Swaps in a minibinder against a RelE/ParE family toxin

The target is a bacterial RelE/ParE family toxin from a type II toxin-antitoxin system. Its sequence is: MKRLPAFFYALPSGREPVRDWLKELSFEDRRAIGEDIKDVEFAWPIGLPLCRPLREGLWEVRSSLPQGRNARVIFCERDGRMILLHAFIKKSPKTPASDIELALKRMKDIA

The 63-residue starting binder is: MSEILEELLGIPPSALDSFELERDEENKTYAIEAKKDGISIFAFADDDELEDALEVIKKELLQ

Predicted complex (target, then binder):
């Protein structure tokens, strides 16, 4: 049924940054992002407008939130799993290089 | 919470390290998080998807 079930990336400490980030959101924002993640899980592989490739196997889920805000969840595919690496609310038209570099570092930490 | 694990998954509550299920009554949806042995899964589900989402969690974490 699901083509790519979603999992949280965990730091060596056990902390799960995307899980923590989702918990800080309003219920409305979390629902919008959760539904988009579900759509990726069922439809993978899928591109724009839902997903955009970044670099080196990174992808982003593109979520529209209330009041014109936009969220991004950066993920990769590993062994049939959607690994949620990093997430943020956009403050600029482009995904910042620092967010991409952080996600890239985390992806390379996955065994 | 333990009742849902036993009733829908057929497993004891201790089979997972953690299990969280949040209900949105207005939209008839669930957000589900489960963890076993450092592996953490997330699922979003409508009412009619709940059993299937829980079966995926069981498959990924306990098999």

The site on the target combines a strand, A6 to F8, with a helical surface. Nonpolar F8, L22, G34 and I37 lie among many charged residues, including basic R19, K23, R30, R31 and K38. The binder pairs its third strand with the target strand and meets the basic residues with acidic side chains.

Nothing here is measured in an experiment: structures and binding effects are all computational predictions. Each design is made from the baseline, the best binder so far, and compared with it.

The first design is E20R. In the binder's first strand, E20 forms salt bridges with target R19 and K23. Per the model, binding after E20R moves sharply downward from the baseline. The variant has no reliable placement on the target. The likely cause is repulsion, since arginine puts a positive charge beside two basic residues. The swap is dropped.

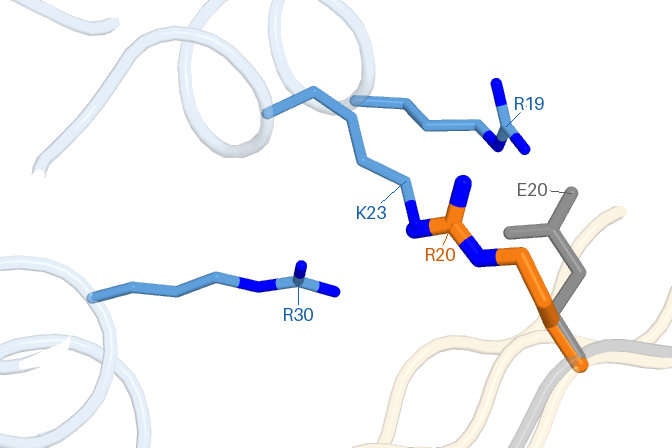
E20R laid onto the baseline pose near target R19, K23 and R30, with the old side chain gray, the new one orange and target residues blue. The close-ups each come from a single predicted structure, whose polar contacts are dashed; the description keeps to bonds found in a majority of the models.

Next is I41V+F44N+D52W. In the binder's third strand, I41 touches target F7, and F44 lies across target R31, G34, E35 and K38. Binder D52, in the second helix, has no lasting contact. The model suggests that these swaps leave affinity far lower than before, and it settles on no bound arrangement. Replacing a broad ring with small, polar asparagine may cost packing, though no swap is isolated.

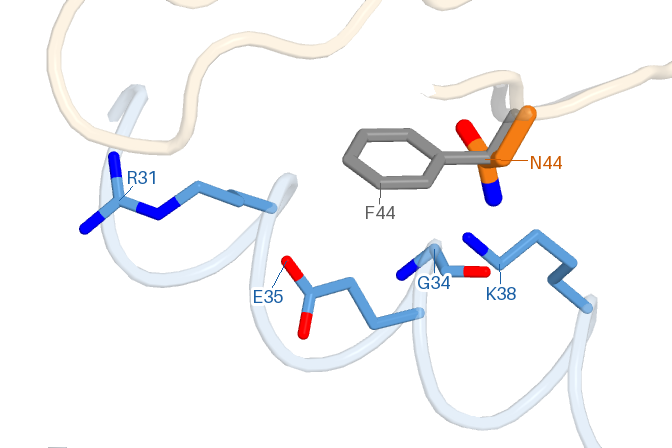
F44N overlaid on the baseline pose, with target R31, G34, E35 and K38.

D24L+E60R replaces two binder acids. First-strand D24 touches target F27 and pairs with target R31; second-helix E60 touches target F7 and pairs with target R81. The variant is predicted to be strongly affinity-lowering. Its position is too uncertain to assign contacts. Both salt bridges become impossible, and the new arginine may repel target R81.

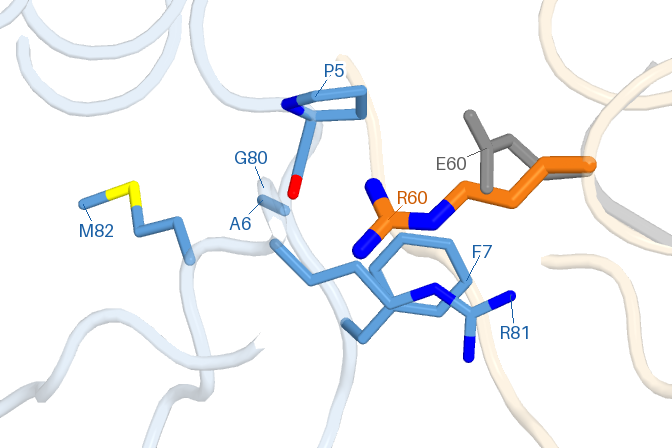
E60R overlaid on the baseline pose, with target residues including F7 and R81.

S40W+F42V changes the binder's pairing strand. S40 makes hydrogen bonds to the target's F8 backbone and to E16. F42 bonds backbone to backbone with target A6 and rests its ring against target F8, L22, G34 and I37. The pair of swaps greatly weakens predicted binding, and no dependable complex emerges. Tryptophan may crowd the paired strands, while valine probably cannot fill the ring's space.

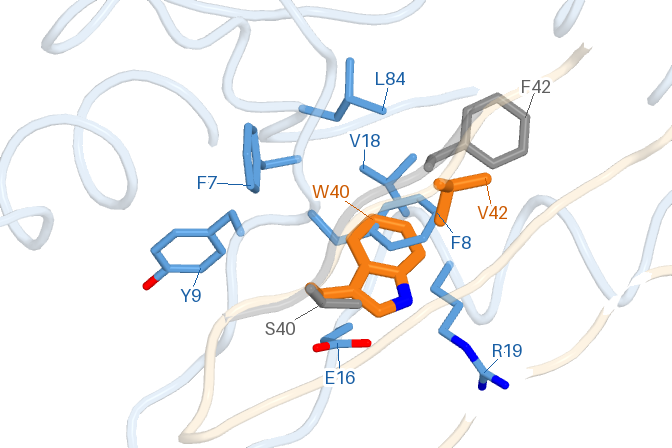
F42V and S40W on the baseline pose, with target residues including F8, E16 and R19.

I41W+F42Y+F44L alters the binder residues facing, respectively, target F7, the nonpolar patch around L22 and the helix surface at G34. After these swaps, the binder is expected to hold the target much more loosely than the baseline does. There is no trustworthy geometry to inspect. All three positions keep substantial nonpolar surface, so shape probably matters as well as hydrophobicity.

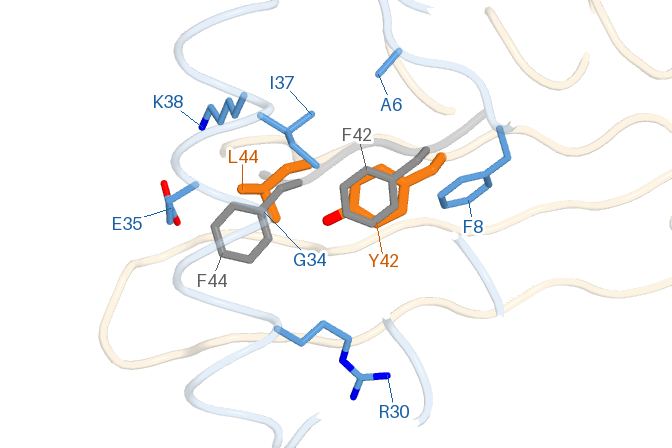
F42Y and F44L with target residues including F8, G34, I37 and K38.

I41M changes only the binder's third-strand isoleucine that leans on target F7. Bearing this swap, the binder is predicted to bind more strongly. M41 touches the same F7, so the contacts alone do not explain the gain; a flexible, unbranched chain may fit the ring better. This design becomes the baseline.

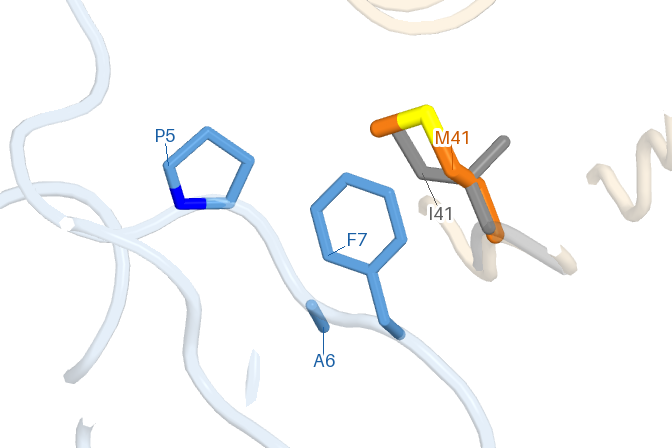
I41M beside target P5, A6 and F7.

D24S+T29Y+M41F follows. Binder D24 pairs with target R31, second-strand T29 grazes that arginine, and M41 meets target F7. Per the model, binding falls far below the baseline. No clear docking results. Loss of the salt bridge or the bulk of either new ring could be responsible.

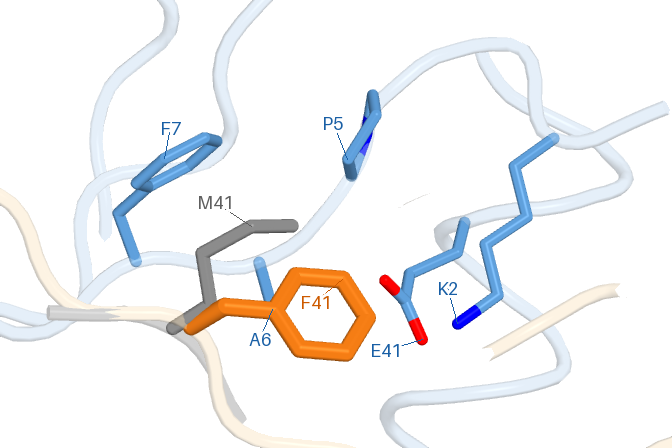
M41F laid onto the baseline pose, with target residues including P5, A6 and F7.

In L9V+I39K+F44Y, the binder's first-helix L9 has no regular target partner, third-strand I39 touches target F7, and F44 covers the target helix around G34. The model suggests that the combination leaves affinity much lower than before, with the binding geometry unresolved. Lysine may be a poor replacement for a nonpolar neighbor of F7, especially at so basic a site, but its share is unknown.

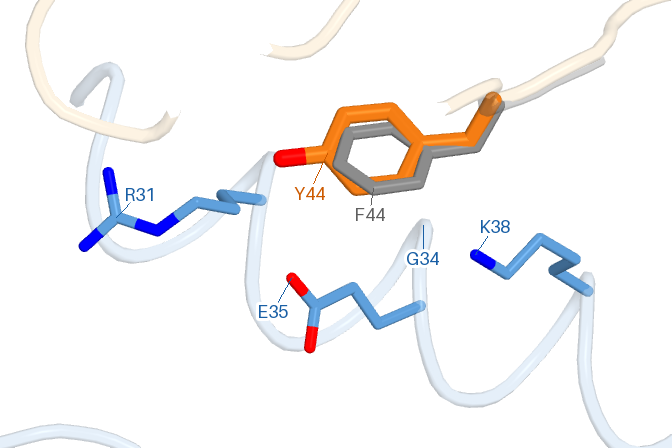
F44Y superimposed on the baseline pose beside target R31, G34, E35 and K38.

E22I+D24E+M41E spans two binder strands. First-strand E22 touches target F27 and forms a salt bridge with target R30, D24 pairs with target R31, and M41 lies against target F7. The variant is computed to be severely affinity-lowering and cannot be placed reliably. Plausible costs are the missing acid at 22 and a charge pressed against an aromatic ring at 41.

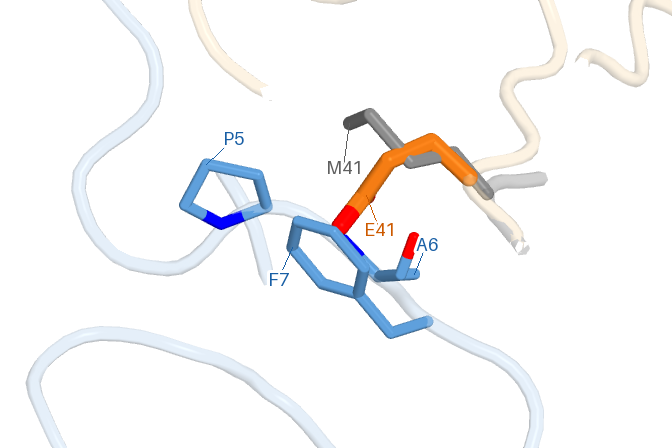
M41E on the baseline pose, next to target P5, A6 and F7.

N27H+E33F changes a binder loop and the second strand. N27 rests on target R31. E33 lies against target F8 and R19 and makes salt bridges to R19 and K23. Together the swaps greatly improve predicted binding. H27 keeps the R31 contact and adds a hydrogen bond to it, F33 packs against target F8, R19, L22 and K23, and binder D24 regains contact with target F27. The ring probably extends the nonpolar core, using the hydrocarbon stems of arginine and lysine as packing surface, though either swap could supply the gain. Both enter the baseline.

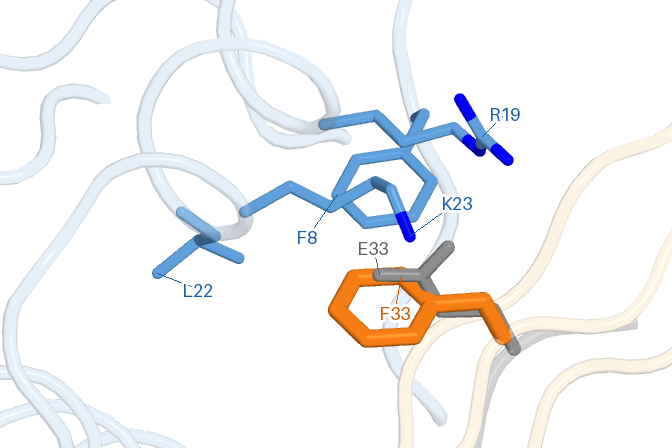
E33F among target F8, R19, L22 and K23.

R23V+A43Y involves two marginal binder contacts: first-strand R23 brushes target F27, and third-strand A43 just reaches target K2. After these swaps, the modelled binder holds on far more loosely than the baseline. V23 still only brushes F27, while Y43 packs against K2, and binder V56 loses target P5. The tyrosine may wedge that edge of the interface apart.

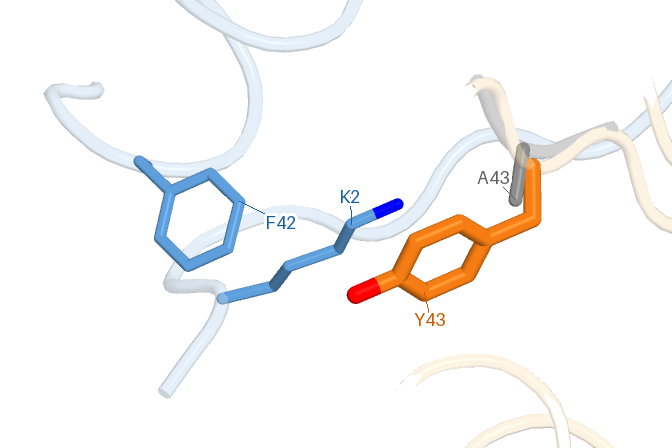
A43Y with the target's K2 and F42.

F33H+F42R+F44I replaces three binder rings. F33 and F42 share target F8 and L22, while F44 covers target R31, G34 and E35. Bearing these swaps, the binder is predicted to bind much less strongly, and no credible complex forms. Stripping nonpolar surface from the center while inserting a charge there is the likely problem.

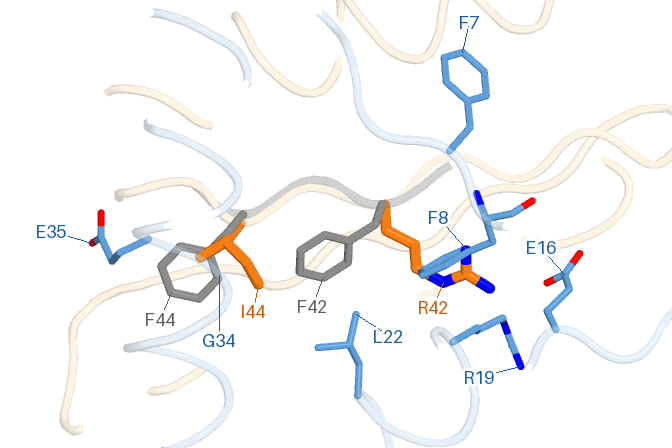
F42R and F44I overlaid on the baseline pose, with target residues including F8, L22, G34 and E35.

R23L+F42A combines a swap at the binder's glancing contact with target F27 and one at the ring against target F8, L22, G34 and I37. Per the model, binding moves downward from the baseline. L23 remains peripheral. A42 keeps the backbone bond to target A6 but packs only against F8, and binder F33 loses target R19 and L22. Binder F44 trades target R31 for I37, while binder D46 pairs with target K38 but nears acidic E35. The interface appears to shift around a cavity without making up for it.

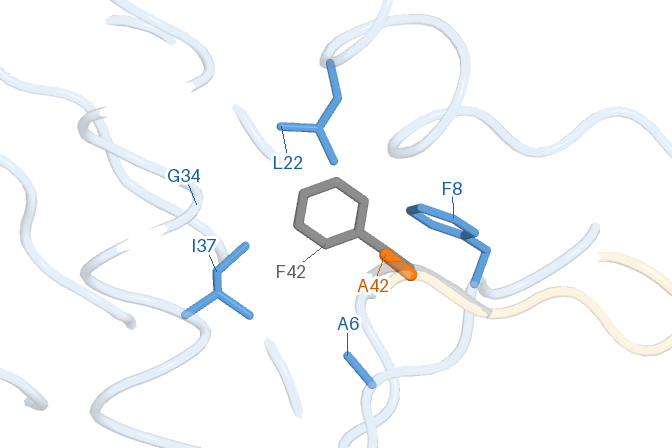
F42A with target A6, F8, L22, G34 and I37.

In H27Q+M41W+F42Y, the outgoing binder residues supply a hydrogen bond to target R31, packing against target F7 and the central ring contact. The model suggests that affinity ends up far lower than before. Q27 touches R31 without the hydrogen bond, W41 still meets F7, and Y42 no longer reaches target G34. Binder F33 also loses target L22, and binder V56 loses target P5. The larger side chains may hold the surfaces apart.

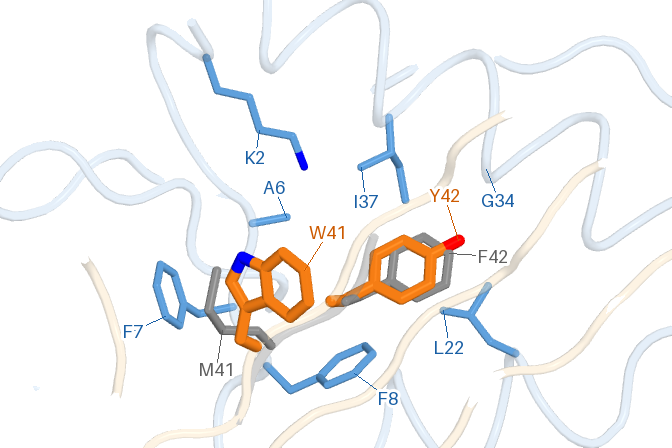
F42Y and M41W with target residues including F7, F8, L22 and G34.

M41E+F42I+V56M changes the same two third-strand positions, facing target F7 and F8, plus the binder's second-helix V56, which touches target K2 and P5. The prediction marks this variant as strongly affinity-lowering. Its contacts cannot be read with confidence. A charge beside F7 and loss of the central ring are both plausible causes, and M56 may contribute.

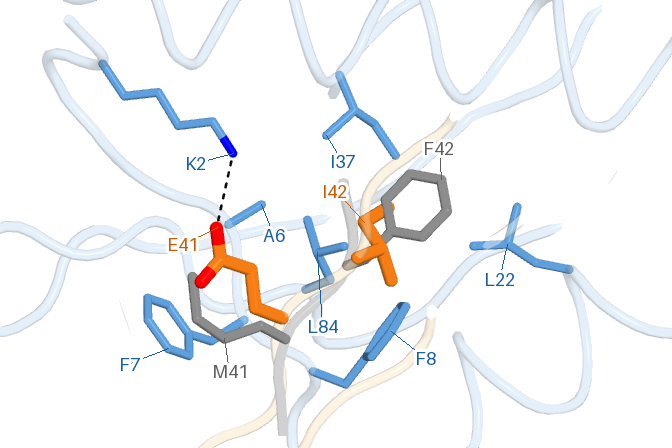
F42I and M41E with target residues including F7, F8, L22 and I37.

A31E+V56F enlarges two binder residues: second-strand A31, which skims target R30, and V56, against target K2 and P5. The pair weakens computed binding by a wide margin. Yet E31 gains a salt bridge to R30 and a hydrogen bond to the target's R31 backbone, F56 keeps both partners, and only binder D24's contact with target F27 disappears. These contacts explain little. Crowding at 56 or the cost of burying an acid at 31 may outweigh the new bonds.

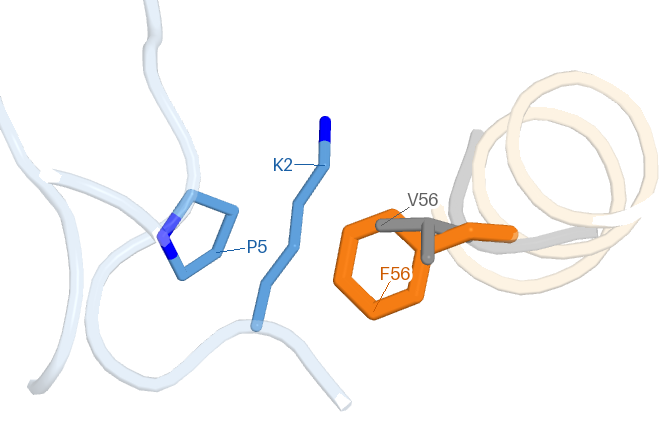
V56F beside target K2 and P5.

F42W+F44W+E49D enlarges the two binder rings that flank target G34 and shortens second-helix E49, which packs and pairs with target K38. After these swaps, the binder is expected to grip more loosely than the baseline. W42 adds packing with target A6, R30 and L84 but loses G34, W44 reaches K38, and D49 keeps only the salt bridge. Binder A31 gains target R30, while binder F33 loses target L22. Wider contact may come at the expense of a close central fit.

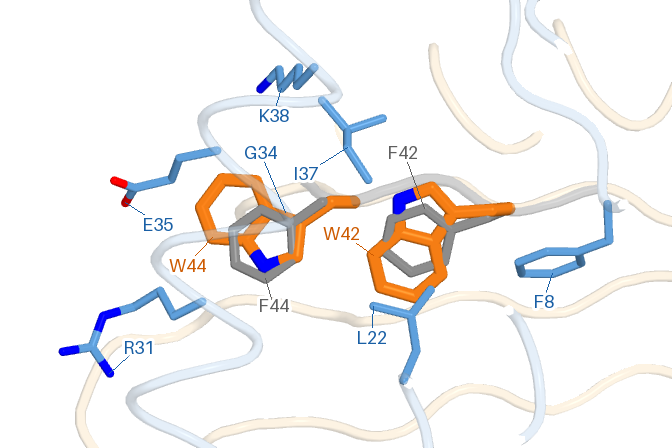
F42W and F44W with target residues including F8, L22, G34 and K38.

In L9V+E20D+F44Y, binder L9 has no stable target contact, E20 pairs with target R19 and K23, and F44 lies over target R31, G34 and E35. Bearing these swaps, the binder is predicted to bind more strongly. V9 remains without a partner, D20 keeps only the K23 bridge, Y44 covers the same residues, and binder A31 now packs against target R30. A subtle adjustment of fit is possible, but no one swap can be credited. L9V and F44Y also appear in the rejected design with I39K, which casts suspicion on that lysine, although the baselines differ. All three swaps are kept.

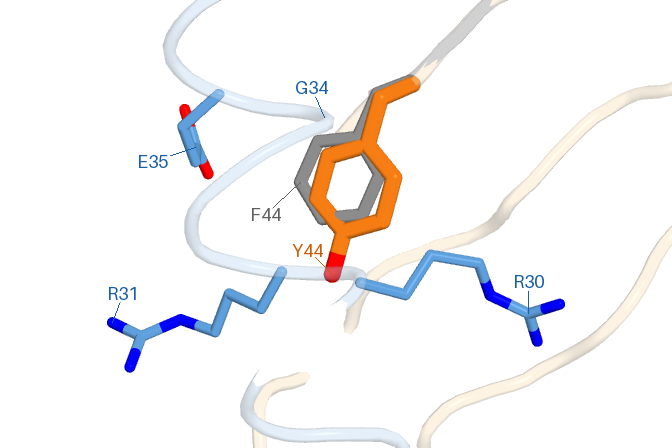
F44Y with target R30, R31, G34 and E35.

This design is the best overall. It carries L9V+E20D+N27H+E33F+I41M+F44Y and is predicted to bind far better than the start, through a confidently modelled interface. Its sequence is: MSEILEELVGIPPSALDSFDLERDEEHKTYAIFAKKDGISMFAYADDDELEDALEVIKKELLQ

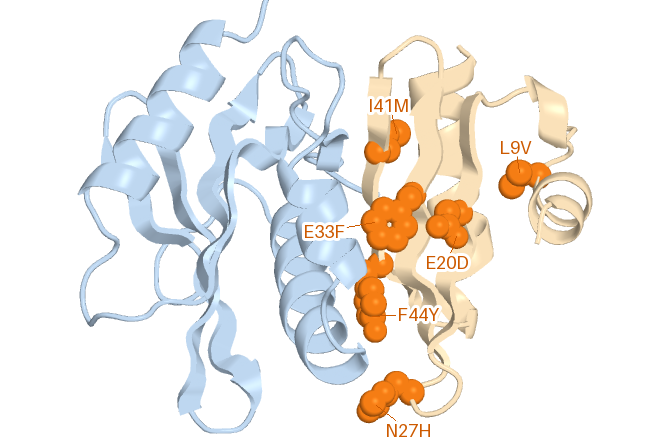
The whole final complex, with the target pale blue, the binder pale orange and side chains that differ from the start as orange spheres.

For this target, the predictions favor a binder strand that pairs with target A6 and F8 through the backbones of positions 42 and 40, surrounded by closely fitted nonpolar side chains. Phenylalanines at binder 33 and 42 share target F8 and L22, and every design that replaces F42 fares worse, though always alongside other swaps. Binder 44 suits phenylalanine or tyrosine over target G34. Beside target F7, methionine is preferred to isoleucine at binder 41, with I39 as a nonpolar neighbor.

Around that core, the favored binder has acids at 20, 22 and 49 facing target K23, R30 and K38, histidine at 27 against target R31, and K35 and S40 meeting target E16. The predictions argue against a positive charge at binder 20. More tentatively, since those swaps come in groups, they also disfavor charges at 39, 41 or 42, arginine at 60, and bulky rings at 40, 41, 43 or 56, even where a larger side chain adds a contact.